# Nanobody swaps against a Methanotrichaceae plasmid stabilization protein

A glutamate near the end of a helix, with an aspartate next to it and isoleucines a turn away, marks this site on a plasmid stabilization protein from Methanotrichaceae. The binder is a nanobody (VHH).

Target sequence: MGTRFEILINKSPQKTLNKLKDKDEKVAKIISDHIIKLEDDPYTPRSGTDIDHIKGSKPPGYRLRIGAQIRVEYNINSFNQTVTITRIHLTKRRKSDYKK

Starting nanobody: QVQLQESGGGLVQPGGSLRLSCAASGRITSVLADSWFRQAPGKEREFVAVAYEVLGLSFYADSVQGRFTVSRDDAKNTVYLQMNSLKPEDTAVYYCAIYARSGGRPLRDYWGQGTQVTVSA

Predicted starting complex, target first:
């Protein structure tokens, strides 16, 4: 029996994704590909990613990390089996100790 | 058992248009992405287009941006690639690929067999 979640995306992250499509289409495509895969399994990180909890969030929040800079935040409602994308952002990677 | 079959390829003059179709047979229960790829002789297969339905977004290779459009007819379970302003560089075998669920099986990629598009001056 396969677990399946409906993917919903809030207005703010949708706007972010639309802007990224215009400015950095490759990054926007990577994000889109990873978002749709949450439909099948929003709990288990895939190769090259990680998933952690956003502490103190209500409802319970998760953060998908795609590489060094891409972060996709979402909530899981297991009662109605939905994943709602709540925030998409790029962080600046901290300088590596080896570079100094 | 899911099978994809492309059609609509052929010979066309530069500047012309073609519409490729990719019909899925078998039982597909959900589709998350519709894609097109192409391969010219002696070259690696390259990405052409993808539509992510739930996100309302489509992405195109730089070489086809503004000329090609991907779409879907859910009732016929068929994916389309509208190709306008065709150039000799667009000559290739075109493949459709669908990221989808069939029955209770996990999401996976299904691939068509390809259709030849030839654009000659």
């Amino acid at each position: 029996m396969g677990t399946r979640f409906e993917i919903l995306i809030n207005k703010s992250p949708q706007k972010t994704l639309n802007k990224l499509k215009d400015k950095d289409e490759k990054v926007a495509k990577i994000i889109s590909d990873h978002i749709i895969k949450l439909e099948d399994d929003p709990y288990t990180p895939r190769s090259g990613t990680d998933i952690d909890h956003i502490k103190g969030s209500k409802p319970p929040g998760y953060r998908l990390r795609i590489g060094a800079q891409i972060r996709v935040e979402y909530n899981i409602n297991s009662f109605n089996q939905t994943v709602t994308i709540t925030r998409i952002h790029l962080t600046k990677r901290r300088k590596s100790d080896y570079k100094k | 058992q899911v099978q994809l079959q492309e059609s609509g390829g052929g010979l066309v003059q530069p500047g012309g248009s073609l519409r490729l179709s990719c019909a899925a047979s078998g039982r597909i229960t959900s589709v998350l992405a519709d894609s097109w790829f192409r391969q010219a002789p002696g070259k690696e297969r390259e990405f052409v287009a993808v539509a992510y339905e739930v996100l309302g977004l489509s992405f195109y290779a730089d070489s086809v941006q503004g000329r090609f459009t991907v779409s879907r007819d859910d009732a016929k379970n068929t994916v389309y690639l509208q190709m306008n302003s065709l150039k000799p560089e667009d000559t290739a075998v075109y493949y459709c690929a669908i990221y989808a669920r069939s029955g209770g099986r996990p999401l996976r990629d299904y691939w068509g067999q390809g259709t030849q598009v030839t654009v000659s001056a």

All structures and binding effects here are computed, not measured, and may be mistaken. Numbering runs sequentially along each chain and follows no antibody scheme. Each variant is made from, and compared with, the best design so far, called the incumbent.

## The helical face and its acidic end

Variant 1 makes the swaps S30N and L55F, and its predicted hold on the target is tighter. In CDR1, S30 only grazes target R4, whereas N30 hydrogen-bonds to target E39. In CDR2, L55 rests on target S32 and I36. F55 keeps both, reaches I9, L17 and I35, and adds a backbone hydrogen bond to Q14, although binder F59 loses touch with S32. The ring plausibly fills this hydrophobic patch better, but the two swaps share the credit. Both carry forward.

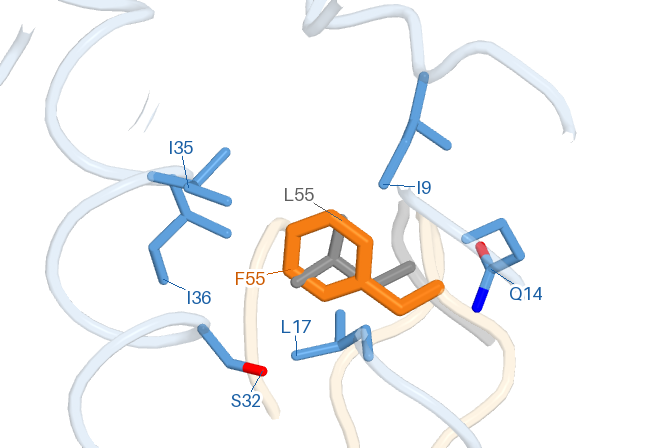
L55F among target I9, Q14, L17, S32, I35 and I36, with the old side chain gray, the new one orange and target residues blue. Dashes in these pictures mark polar contacts in a single prediction; the description keeps to bonds found in a majority of the models.

For variant 2, N30R with F59D, the predicted verdict is strongly unfavorable. In the incumbent, N30 bonds to target E39, and F59 of CDR2 lies across target K21, E25, A28 and K29. The variant has no reliable placement, so its contacts are unknown. Aspartate may be a poor substitute for a ring lying on the hydrocarbon stems of those side chains.

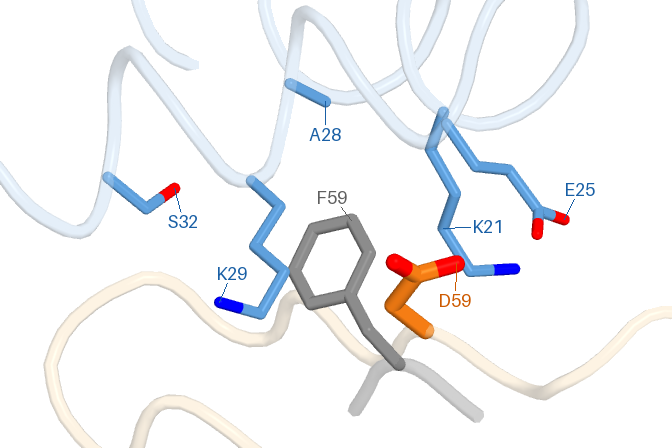
F59D beside target K21, E25, A28, K29 and S32.

Variant 3, bearing L32N and F55L, is predicted to fall far short of the incumbent. It gives up the CDR1 leucine that touches target I36 and E39, along with the ring spanning target I9, L17 and I35. No dependable bound structure emerges. Losing nonpolar surface in two places is a likely cause, though their shares cannot be separated.

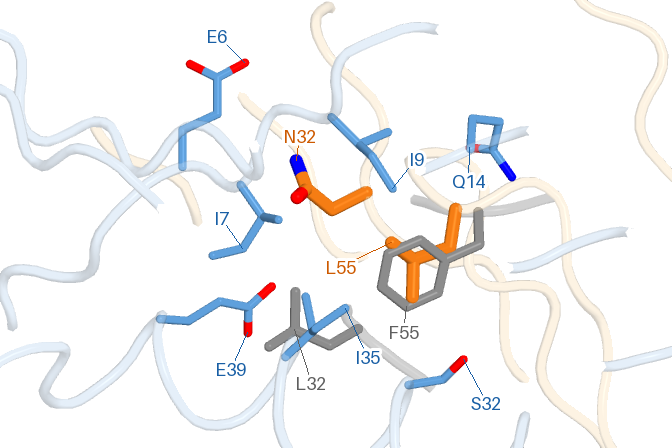
F55L and L32N with target E6, I7, I9, Q14, S32, I35 and E39.

With Y99R, the modelled interface of variant 4 is likely worse than the incumbent's. Y99 in CDR3 leans on target I36 and K37. R99 instead forms a salt bridge with target E39 and sits near the like charge of target R4. Binder N30 and R101 both lose their bonds to E39, and binder V50 leaves target K29. The arginine seems to displace existing partners of E39 for little return.

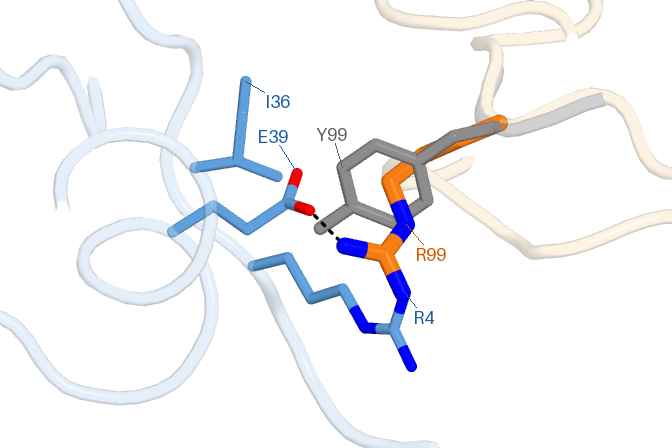
Y99R near target R4, I36 and E39, with the old binder laid onto the new pose.

Variant 5 puts L32R and Y99R in the binder, which is predicted to strengthen binding. R32 trades leucine's nonpolar contacts for a salt bridge with target E39 and a hydrogen bond to the backbone of target I7. R99 now pairs with both E39 and D40 and bonds to the backbone of target I36. Binder N30 switches from E39 to target E6, and binder L107 gains a backbone hydrogen bond to target R4.

Because Y99R alone loses ground, R32 makes the difference in this pairing, perhaps by letting the loops share out the acidic residues. Both swaps join the incumbent.

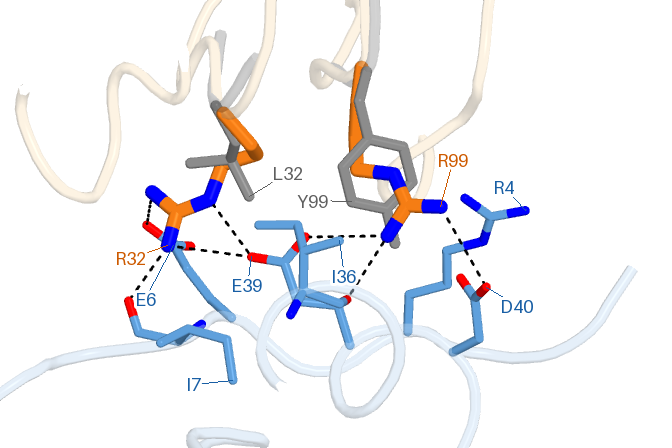
Y99R and L32R with target R4, E6, I7, I36, E39 and D40, the old binder laid onto the new pose.

Variant 6, F59E with R108D, is one to drop, with far worse predicted binding. F59 covers the target helix from K21 to S32, while R108 in CDR3 only brushes target R4. The variant cannot be placed with confidence. The lost ring is the likelier cause, and the nearby target lysines apparently do not make an acid an adequate replacement.

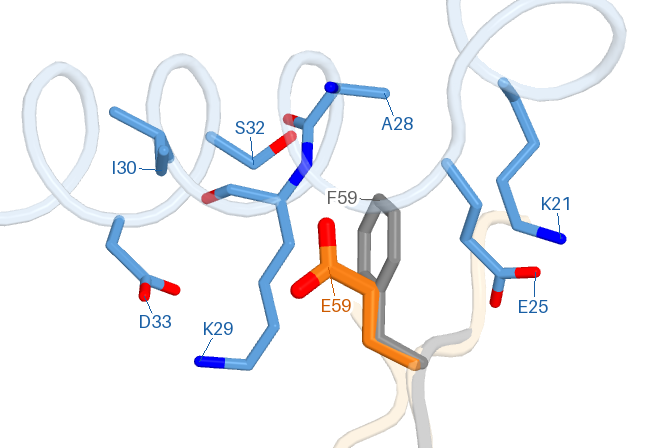
F59E near target K21, E25, A28, K29 and S32, with the variant laid onto the earlier design's pose.

## The target's N-terminal segment and its neighbors

Variant 7 introduces R32H and P106F, and the expected hold is looser. H32 touches target E6 and hydrogen-bonds to E39, but lacks arginine's salt bridge and its bond to the I7 backbone. In CDR3, P106 skims target G2 and R4, whereas F106 rests on T3. That new contact probably cannot repay the loss of charge and reach at binder position 32.

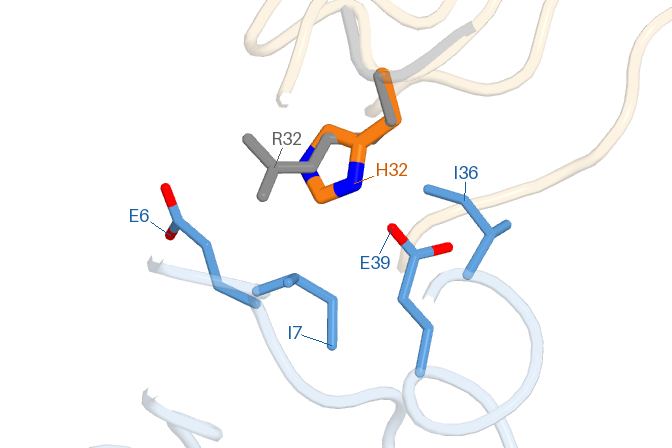
R32H beside target E6, I7, I36 and E39.

For variant 8, P106Y with D109M, the computed verdict is unfavorable. Y106 lies against target G2 and T3, more contact than proline makes. However, D109 in CDR3 forms a salt bridge with target R4, and M109 finds no lasting partner. Binder L107 also loses its backbone bond to R4. Holding this arginine may matter more than covering the start of the target chain.

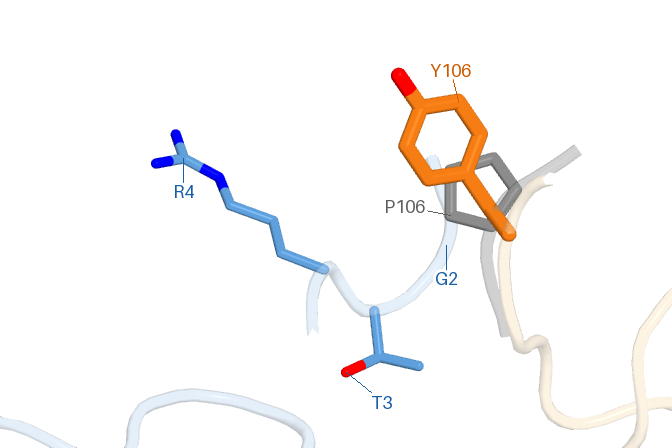
P106Y beside target G2, T3 and R4.

Variant 9, bearing F55L and P106V, underperforms the incumbent by a wide margin in the prediction. L55 still meets target I9, L17 and S32, but loses I35 and the backbone bond to Q14. V106 makes no stable contact, and the bond from binder L107 to target R4 disappears again. Two parts of the interface appear to loosen at once.

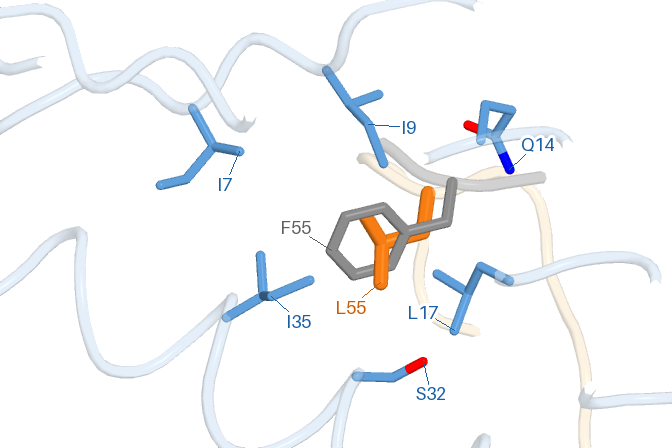
F55L among target I7, I9, Q14, L17, S32 and I35.

With R99N, the modelled interface of variant 10 is likely far worse than the incumbent's. N99 just grazes target I36, without the salt bridges to E39 and D40 or the bond to the I36 backbone. Binder N30 and R32 also lose their hydrogen bonds to target E6 and I7. With R32 present, a long cationic side chain at position 99 seems to support the wider polar network.

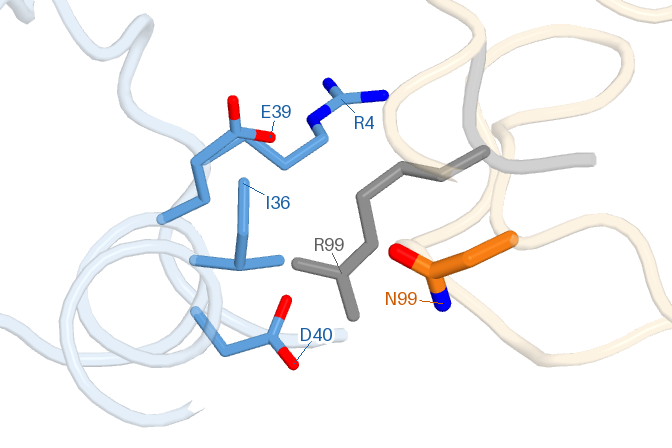
R99N with target R4, I36, E39 and D40.

## CDR2 and the target helices

Variant 11 places F55W in the binder and is predicted to strengthen binding. W55 keeps the contacts with target I9, L17, S32 and I35 and the backbone bond to Q14. It adds contact with I36 and a hydrogen bond to S32, while binder R99 also settles against I36. The indole offers a broader nonpolar face and an NH donor, which plausibly suits a greasy patch with a serine at its edge. W55 carries forward.

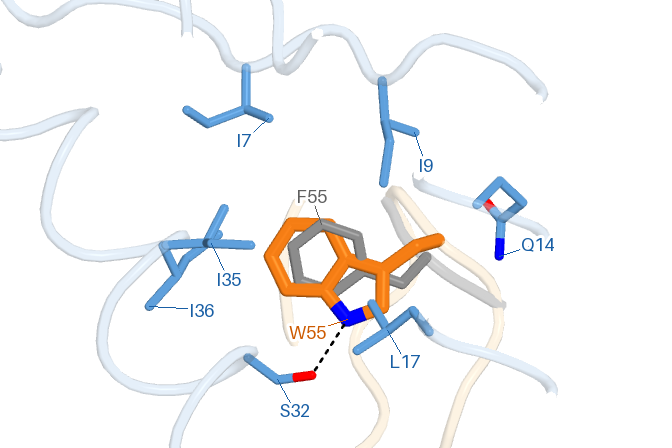
F55W among target I7, I9, Q14, L17, S32, I35 and I36.

Variant 12, L57H with F59S, is set aside, as it is expected to bind far worse. In the incumbent, L57 touches target L17 and K21, and F59 continues that cover along the adjoining helix. With both CDR2 residues made polar, no trustworthy pose is found. The stretch probably needs nonpolar bulk, though L57H is not tested alone.

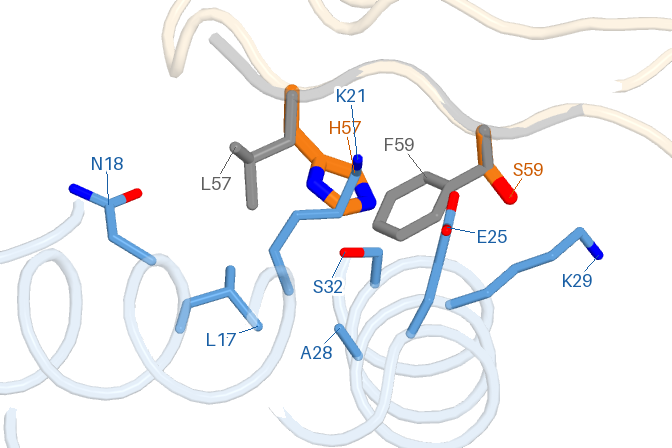
L57H and F59S near target L17, K21, E25, A28, K29 and S32, with the variant laid onto the earlier design's pose.

Variant 13 combines W55Y and R101Y, and its predicted hold is much looser. The swaps remove the indole from the hydrophobic patch and the salt bridge between R101, in CDR3, and target E6. The resulting structure is too uncertain to read. Tyrosine's hydroxyl might sit poorly among the target's aliphatic side chains, but the lost charge could equally be responsible.

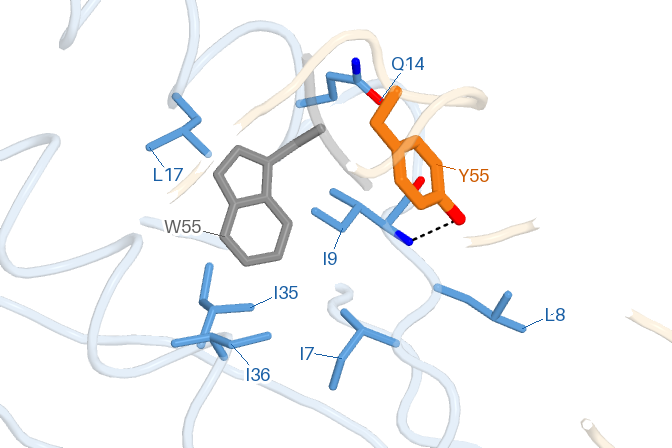
W55Y among target I7, L8, I9, Q14, L17, I35 and I36.

## The target strand and the rim

For variant 14, V31I with R108Q, the predicted verdict is neutral. Neither valine nor isoleucine at CDR1 position 31 keeps contact with the target, and Q108 brushes target R4 as lightly as R108 does. Binder R32 loses a salt bridge that it makes with target E6 in the incumbent, at no evident cost. Both positions look peripheral, and the incumbent stays.

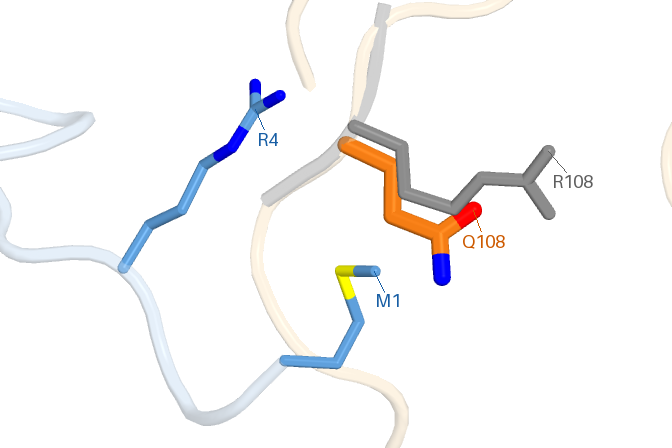
R108Q near target M1 and R4.

Variant 15, bearing R32Y and V54Y, is computed to trail the incumbent badly. Y32 hydrogen-bonds to target E39 and the I7 backbone, but cannot replace the salt bridges to E6 and E39. In CDR2, V54 skims target I7, I9 and Q14, whereas Y54 rests on L8. The binder shifts: its Y52 moves from target S32 to E39, and framework F47 leaves target K29. Lost charge, added bulk or both may be the cause.

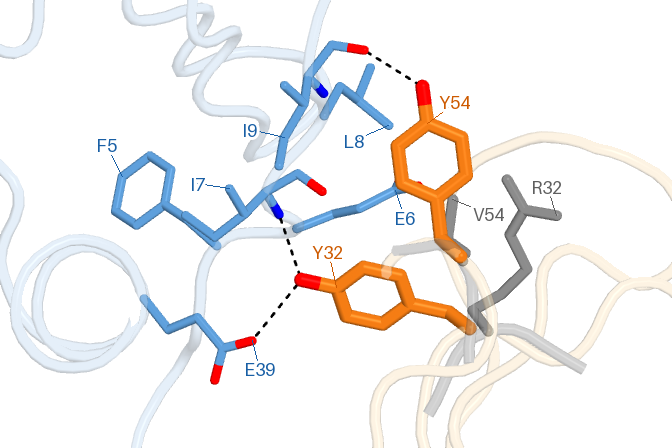
R32Y and V54Y with target F5, E6, I7, L8, I9 and E39, the old binder laid onto the new pose.

With Y52N and L107D, the modelled interface of variant 16 is likely much poorer than the incumbent's. Y52 in CDR2 lies on target S32 and I36 and hydrogen-bonds to D33. L107 in CDR3 nestles against target R4, E6 and E39. The variant yields no convincing pose. An aspartate at 107 could be repelled by the two glutamates, and asparagine at 52 offers much less surface than tyrosine.

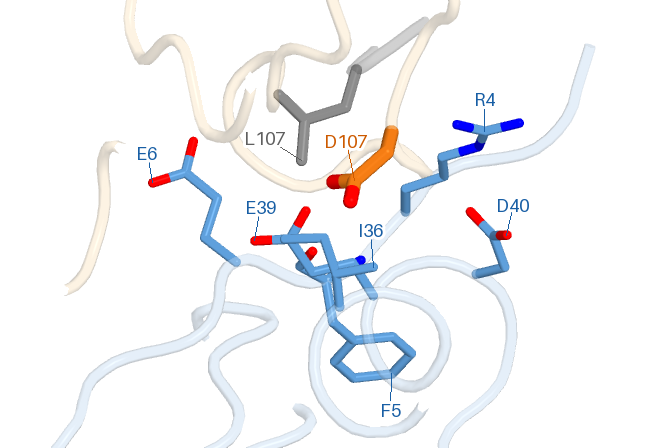
L107D near target R4, F5, E6, I36, E39 and D40, with the variant laid onto the earlier design's pose.

## Around target S32

Variant 17 puts F59G in the binder and is predicted to weaken binding sharply. The contacts with target K21, E25, A28, K29 and S32 vanish, and the binder takes a different pose, with G59 only faintly touching target D33 and I36. This single swap isolates position 59. It suggests that the ring helps set the binder's orientation, in keeping with the paired variants that put aspartate, glutamate or serine there.

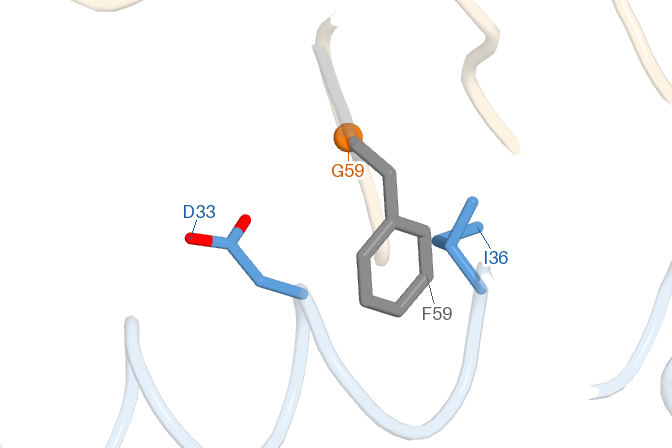
F59G near target D33 and I36, with the old binder laid onto the new pose.

Variant 18, W55L, is dropped for worse predicted binding. L55 retains target I9, S32 and I36 and the backbone bond to Q14, but loses L17, I35 and the hydrogen bond to S32. Leucine seems to fill the patch only partly. The penalty is milder than in variant 9, which hints that P106V contributes there.

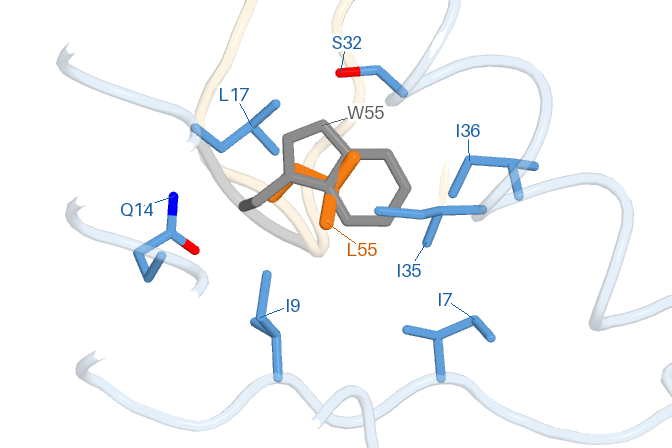
W55L among target I7, I9, Q14, L17, S32, I35 and I36.

## The whole interface

The best design is variant 11, which differs from the start by S30N, L32R, L55W and Y99R. It is predicted to bind far better than the starting nanobody, and its interface is modelled with confidence.

Final nanobody: QVQLQESGGGLVQPGGSLRLSCAASGRITNVRADSWFRQAPGKEREFVAVAYEVWGLSFYADSVQGRFTVSRDDAKNTVYLQMNSLKPEDTAVYYCAIRARSGGRPLRDYWGQGTQVTVSA

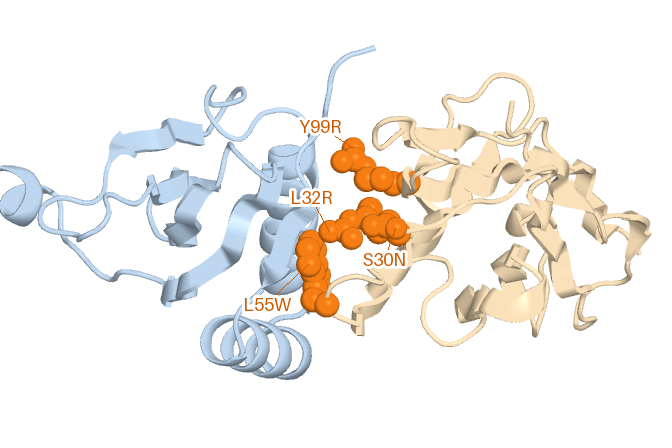
The whole final complex, with the target pale blue, the binder pale orange and side chains that differ from the start as orange spheres.

On the target's helices, the predictions favor large aromatic side chains from CDR2. Binder position 55 does best with tryptophan, which covers target I9, L17, I35 and I36 and bonds to S32. Position 59 favors phenylalanine over every small or acidic replacement tried. Binder Y52 and L57 complete this surface, though they are changed only alongside other residues.

At target E6, E39 and D40, the predictions favor long, positive side chains, especially arginines at binder positions 32 and 99 together. Binder N30 and R101 add bonds to E6, while L107 and D109 hold target R4.

The predictions argue against shrinking binder position 55 or 59, removing the charge at 32 or 99 once the pair is in place, and introducing R99 without R32. Variants that add bulk at 54 or 106, or an acid at 107, also fare worse, although each carries a second swap that may explain the loss.